# Side-chain replacements in a minibinder against a bacteriophage protein from Hafnia alvei

The target is a bacteriophage protein from Hafnia alvei.

Target sequence: MSKSVVAPTPELLRQQASEMLKRAEQLEKNGATRDAIKKALVPALRDVMQAKHSVQKSMDSLLDAVADMEQKIGKLETVVMEVLS

Starting binder: DDELYRRVDRRMDIIDKRIDRLARLIRALLRQAAGSPGSPQPTDPSAARKQARVSQLEPRLKKIMKKWGALSRAFRRVRRRRRRRRRRRRRRR

Computed backbone of the complex, before any changes:
């Protein structure tokens, strides 16, 4: 019984599998790191946008109240000027 | 940002000055109406209408000044919250 053309040895297959596993783990780390960053970043961005929206809503309400006050003052000024004329 | 707050400050300063001017003018008109004690009541319907309008000025101004005080306090509260957030960011640096 002579040995024919040799298939990959078990050691070679083990080496190739180890290299593939290392590459898979590195890709998972890179993907998991990128995915973990996205998972943390998206809620943080949402929280920042919600806080910015809340501040903007409060400022818009103040600007509306200032404009309303300017209008009321203008109406009173008009009456005063009519009386003075 | 900071430009928005400065624009609001300028508008509120202008409103303060307009209210001060109105108060002086209305006070002068009320003094003129009161400056003739014992004078006969106006018999001219046009003068009576004018006096009625003058008598409404002080309550309207008081209402405006009350609302303005509340708005000024609300704005100072918003400004204080912004200053605290900026100080916290600087301290964490």

All structures and outcomes described here are computed predictions, and none has been confirmed by experiment.

## Position 50 and the binder's tail

The first step evaluates K50Y, in the binder's second helix, which is predicted to hurt binding. The lysine rests against target V83 and hydrogen-bonds to its backbone, whereas the tyrosine variant cannot be placed reliably. A ring may suit this site less than a flexible polar chain. The starting design remains the template, the best design so far, on which each step builds.

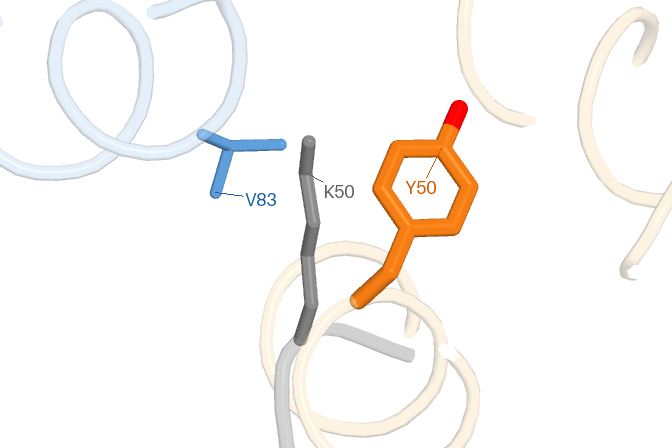
K50Y overlaid on the earlier pose near target V83, with the old side chain gray, the new one orange and the target blue. Only one of the repeated predictions is pictured each time, with dashes for its possible hydrogen bonds; the discussion ignores those that don't recur across predictions.

R92L, at the tail of the second helix, registers as a predicted gain in affinity. Neither side chain holds a steady contact with the target at this stage, so the contacts do not explain the gain. L92 enters the template.

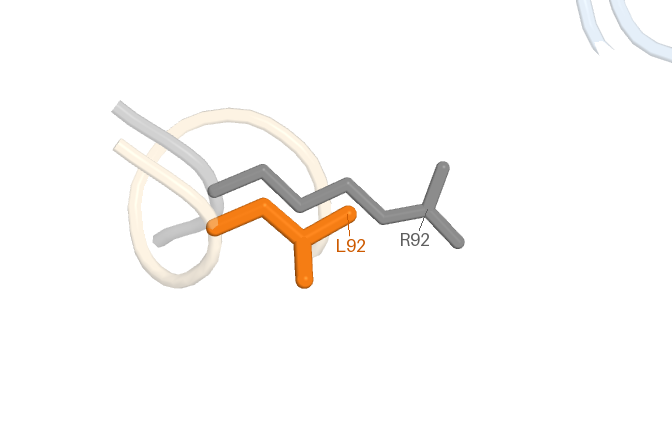
R92L, with no target residue close enough to be drawn.

## The first helix

The Y5L/L22R/L25V mutant is expected to bind far less avidly than the template. Binder Y5 normally lies against target M59, L22 against target L76, E77 and V80, and L25 against target V80. The variant has no dependable placement. Burying a charge at position 22 is a plausible cause, although the replacements are not tested separately.

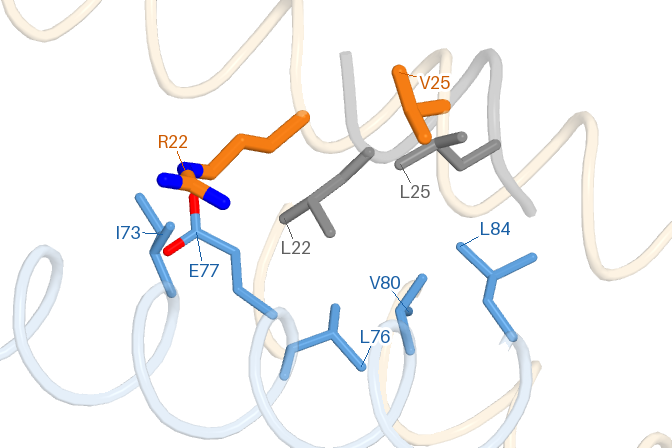
L22R and L25V overlaid on the earlier pose, with target I73, L76, E77, V80 and L84.

Modelling indicates that R18G greatly weakens the interface. The arginine lies along target I73 and forms a salt bridge with target E77, and without it the binding arrangement becomes uncertain. Glycine can supply neither interaction and may also loosen the helix.

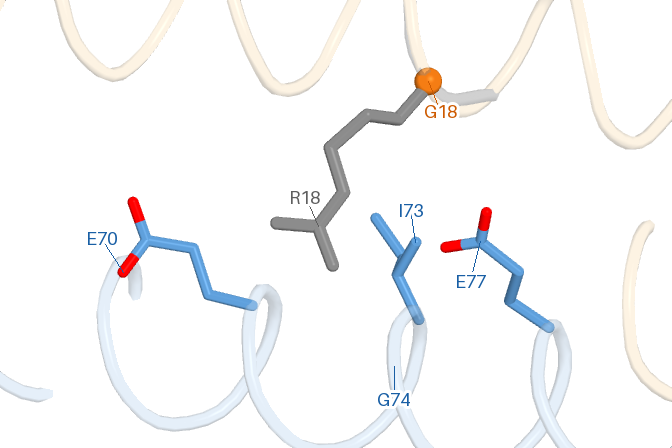
R18G beside target E70, I73, G74 and E77.

The predicted effect of L22F on binding is strongly unfavorable. Leucine fits against target L76, E77 and V80, while phenylalanine yields no well-defined complex. Since both are hydrophobic, size and shape probably matter here. The template keeps its first helix unchanged.

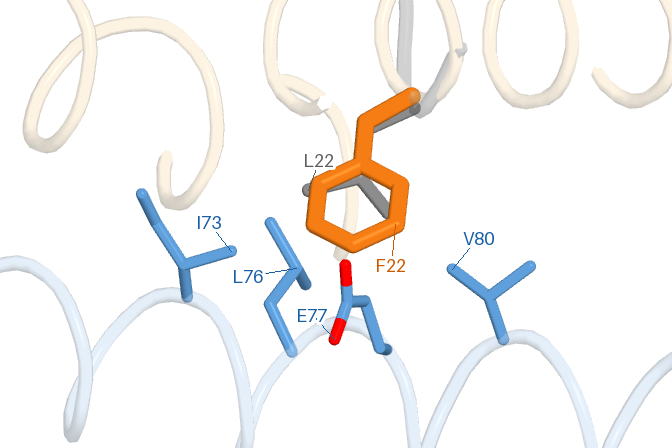
L22F overlaid on the earlier pose, with target I73, L76, E77 and V80.

## The hydrophobic face

Given V78L, the variant is expected to surpass the template in binding. In the second helix, valine touches target L62, whereas the longer leucine reaches target V55, S58 and M59. This broader packing seems to outweigh the loss of the hydrogen bond from binder K50 to target V83. L78 is carried forward.

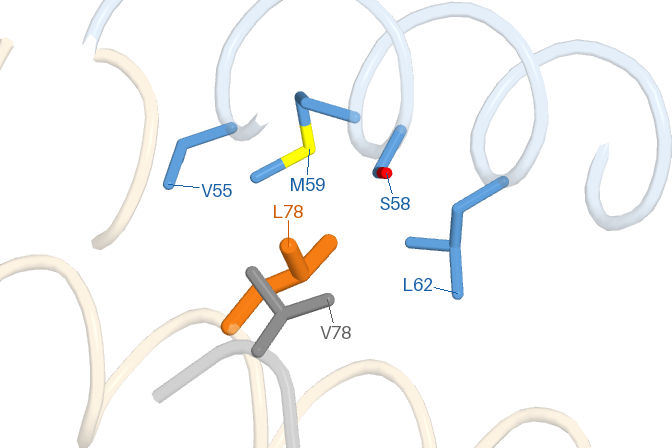
V78L with target V55, S58, M59 and L62.

The next step evaluates I64L, which is predicted neither to help nor to hurt binding. Both isomers sit against target M69, K72, I73 and L76, with small packing gains and losses elsewhere. The site appears to accept either shape, and the template retains I64.

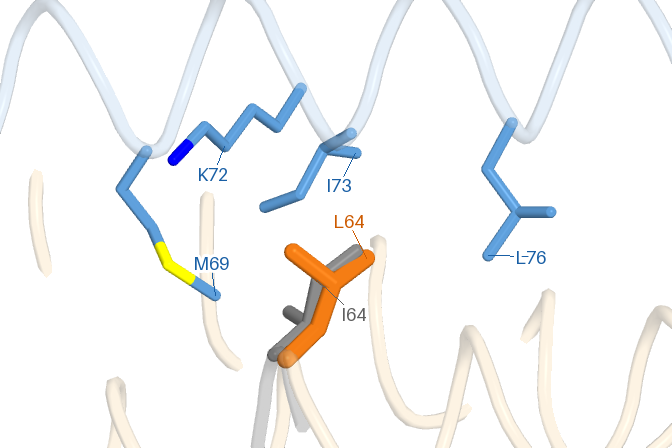
I64L among target M69, K72, I73 and L76.

I15Q/I26R/L71A registers as a large predicted loss of affinity. In the template, I15 meets target E70, I26 meets target V80, and L71 spans target L62, A65, V66 and M69. The variant cannot be positioned with confidence, perhaps because both helices give up hydrophobic surface at once.

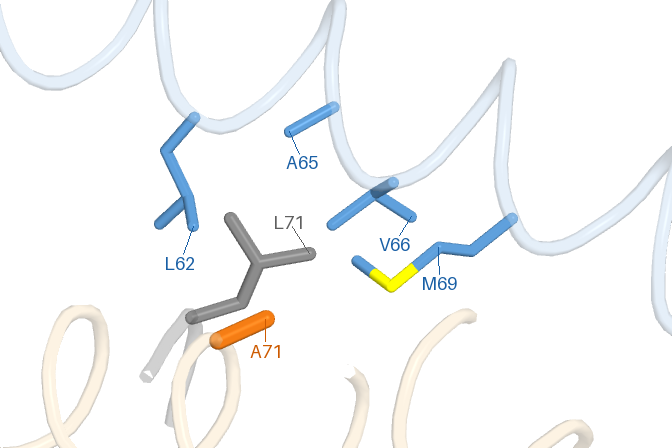
L71A facing target L62, A65, V66 and M69.

## The edge near target E82 and V83

The R53Q mutant is expected to bind much as the template does. Arginine forms a salt bridge with target E82, while glutamine leans on target V83 instead. The charge pair therefore seems dispensable, though the replacement is not adopted.

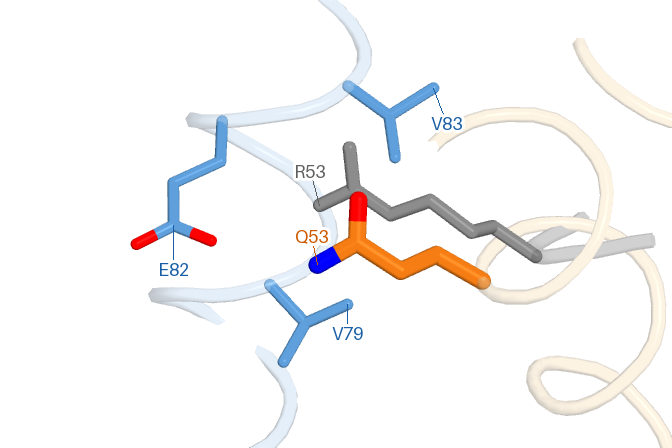
R53Q near target V79, E82 and V83.

In the model, K50I severely weakens the interface. Isoleucine fails to keep the lysine's contact with target V83, and binder L22 and L71 lose their hold on target V80 and M69, respectively. As with tyrosine, a more hydrophobic side chain appears ill suited to this edge.

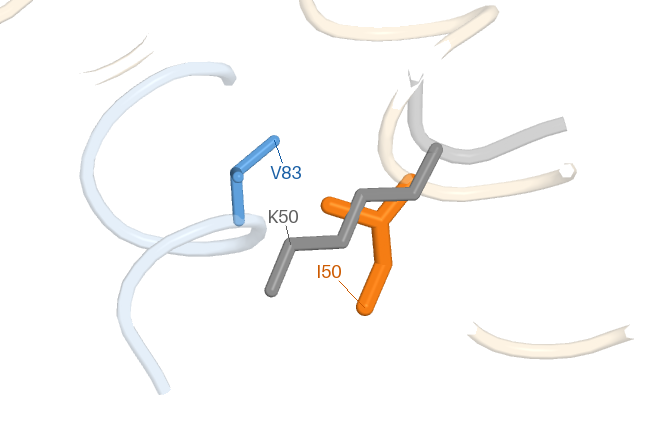
K50I beside target V83.

## The second helix and the charged contacts

The computed effect of I64L/R85V/R89E on binding is favorable. L64 keeps target M69, I73 and L76 but leaves target K72. Where R85 lay against the like-charged target K52, valine covers target A51 and K52. Position 89, previously unengaged, now meets target V48 and forms a salt bridge with K52. Binder R81 also gains a hydrogen bond to target S58. Because I64L alone made little difference, better charge matching in the tail is the likely explanation. All three replacements enter the template.

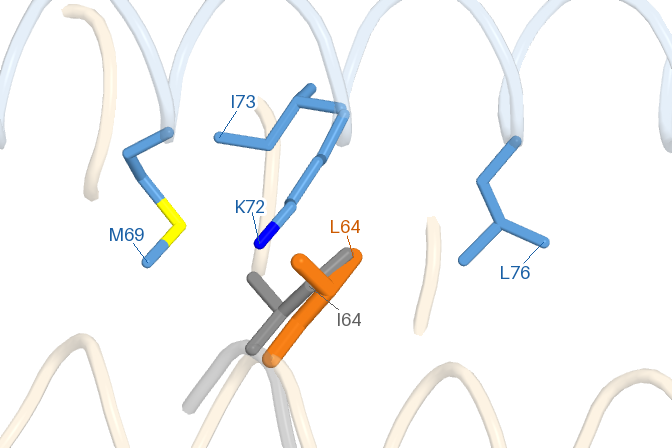
I64L, one of this step's replacements, with target M69, K72, I73 and L76.

Evaluation of R11F/R18A/R21L, all in the first helix, predicts that it hurts binding. F11 still rests on target V66 and E70 but cannot pair with the latter's charge. A18 gives up target I73 and the salt bridge to target E77, and L21 loses a glancing contact with target M81. The missing salt bridges probably matter, in keeping with R18G.

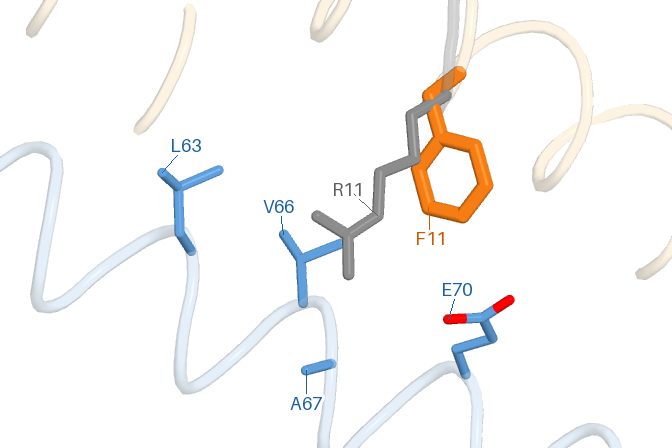
R11F with target L63, V66, A67 and E70.

A74P/R81F/E89D brings a large predicted drop in affinity. P74 loses a faint contact with target L62. F81 abandons target S54, V55 and S58 and only grazes target T9, while the shorter D89 loses target V48 and the salt bridge to target K52. Proline may distort the second helix, but its share cannot be isolated.

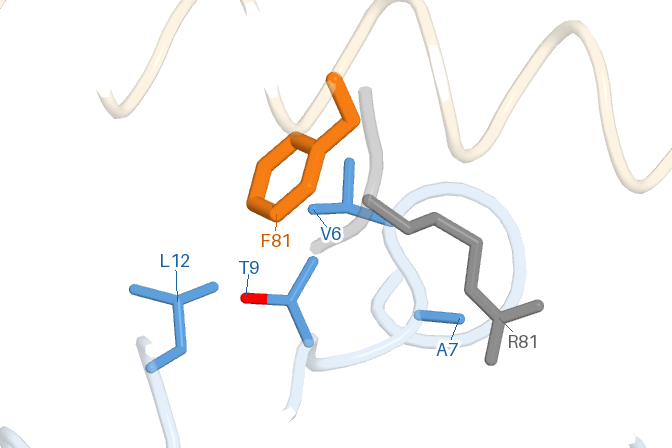
R81F, with the old binder overlaid on the new pose, near target V6, A7, T9 and L12.

The R91L mutant is expected to bind about as avidly as the template. Neither residue engages the target steadily, so this tail position seems to lie outside the interface. R91 stays.

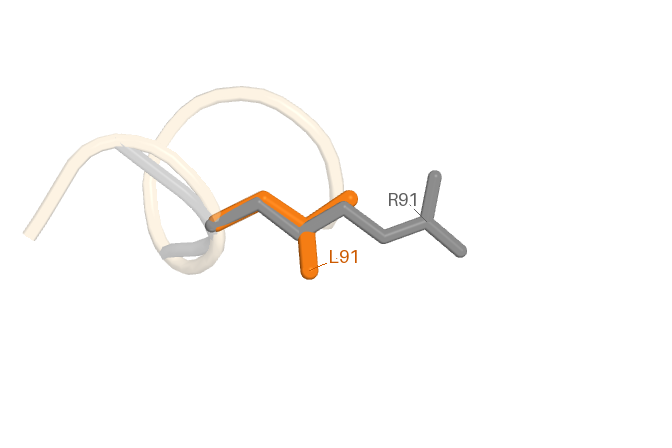
R91L, with no target residue near enough to appear.

Modelling suggests that R81A leaves the strength of the interface about the same. Alanine forfeits the hydrogen bonds to target S54 and S58 and merely brushes target V55, while binder K50 regains its bond to the backbone of target V83. The serine bonds are apparently minor or compensated. The template is unchanged.

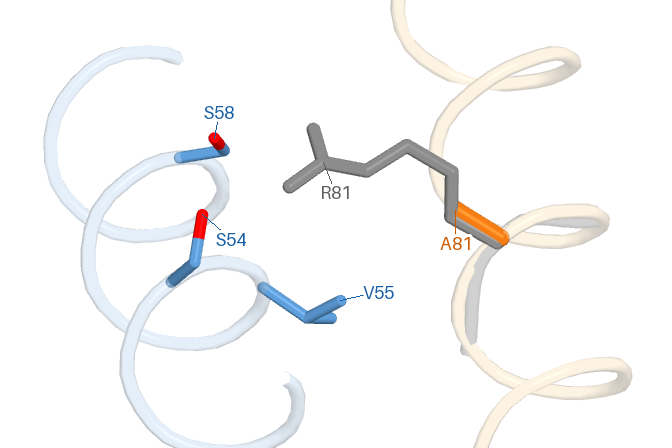
R81A opposite target S54, V55 and S58.

Given R11I/V85Y/E89A, the variant is expected roughly to equal the template in binding. I11 and A89 lose the salt bridges to target E70 and K52, respectively, while Y85 extends from target A51 and K52 to V55. The added packing may offset those losses, or the bridges may contribute little. The variant is set aside.

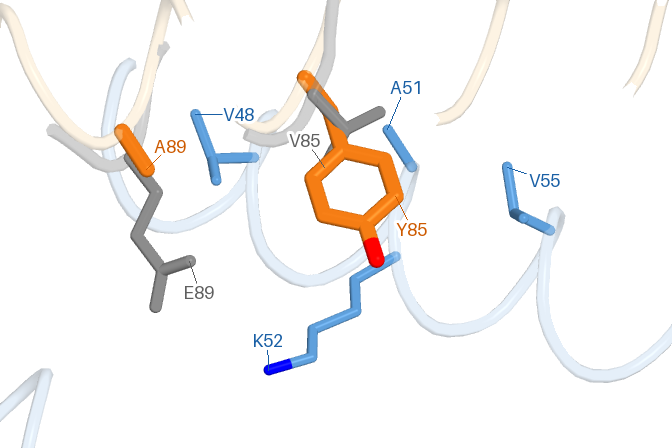
V85Y and E89A, with the old binder overlaid on the new pose, near target V48, A51, K52 and V55.

## Around target L76 and V83

Binding is next evaluated for K50Q, which is predicted to make little difference. Glutamine only skims target E82 and V83, and binder V54 takes up packing against V83. Set beside tyrosine and isoleucine, this suggests that position 50 needs a flexible polar chain more than a charge. K50 is retained.

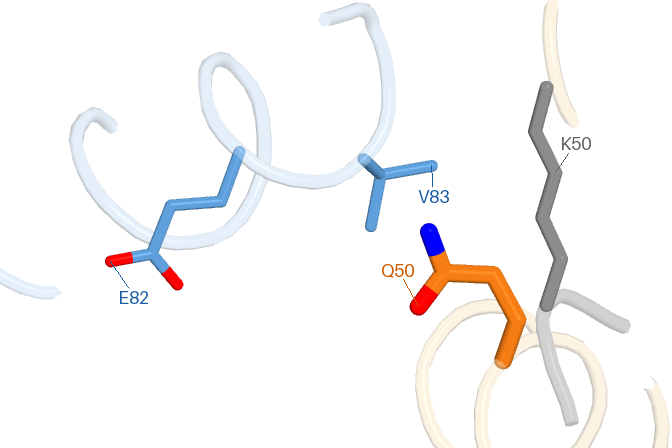
K50Q beside target E82 and V83.

L22W/F75V/R81K registers as a predicted loss of affinity. W22 trades target L76, E77 and V80 for I73, and binder L25 and L29 lose target V80 and V83, respectively. V75 still touches target L62, and K81 keeps target S54 and V55, though not S58. Excess bulk at position 22 is the likeliest cause, given L22F.

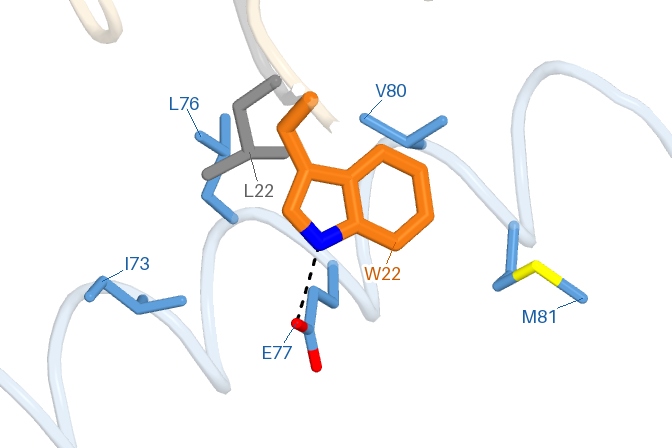
L22W with target I73, L76, E77, V80 and M81.

The L4M/R60Y/R81L mutant is predicted to bind much like the template. Position 4 still only grazes target M59, Y60 rests on target L76 as arginine did, and L81 keeps target V55 without the serine hydrogen bonds. Nearby, binder L61 gains target L76 while binder L57 loses target V79 and V80. These shifts seem to balance, and the template stands.

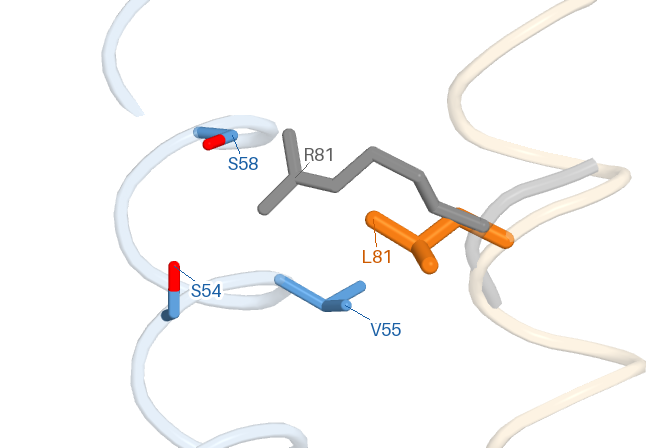
R81L facing target S54, V55 and S58.

## The interface as a whole

The best design carries I64L/V78L/R85V/R89E/R92L. Its complex is confidently modelled, and it is predicted to bind far better than the starting design.

Final binder: DDELYRRVDRRMDIIDKRIDRLARLIRALLRQAAGSPGSPQPTDPSAARKQARVSQLEPRLKKLMKKWGALSRAFRRLRRRRRRVRRRERRLR

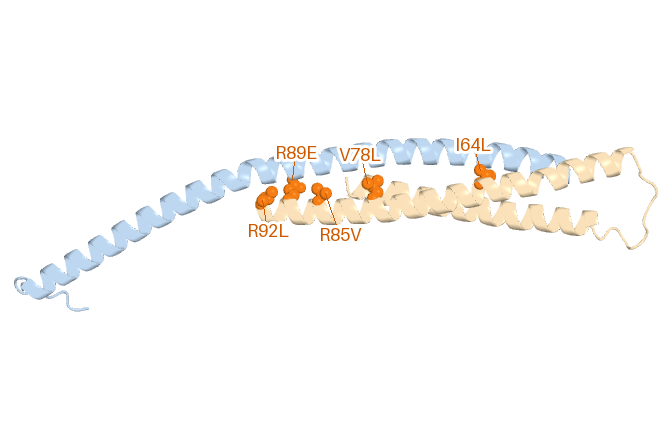
The final complex, with the target pale blue, the binder pale orange and the side chains that differ from the start as orange spheres.

The predictions favor a long, largely aliphatic face laid along the target's helical surface. Binder L22, L25, I26 and L29 cover the stretch from target L76 to L84, leucine or isoleucine at 64 covers target M69, I73 and L76, and binder L71 covers target L62 to V66. Leucine is preferred to valine at 78. Binder L92, initially without a steady partner, ends up against target L41, A44, L45 and V48.

Around this face, the predictions favor arginine at 18 opposite target E77, a flexible polar residue at 50, and probably neutral or acidic residues in place of the arginines near target K52. Binder positions 53, 81 and 91 each tolerate a substitution. They disfavor glycine at 18, tyrosine or isoleucine at 50, and an aromatic ring at 22. On the weaker evidence of combined replacements, arginine at 22 or 26, a shortened side chain at 71 and proline within the second helix are also best avoided.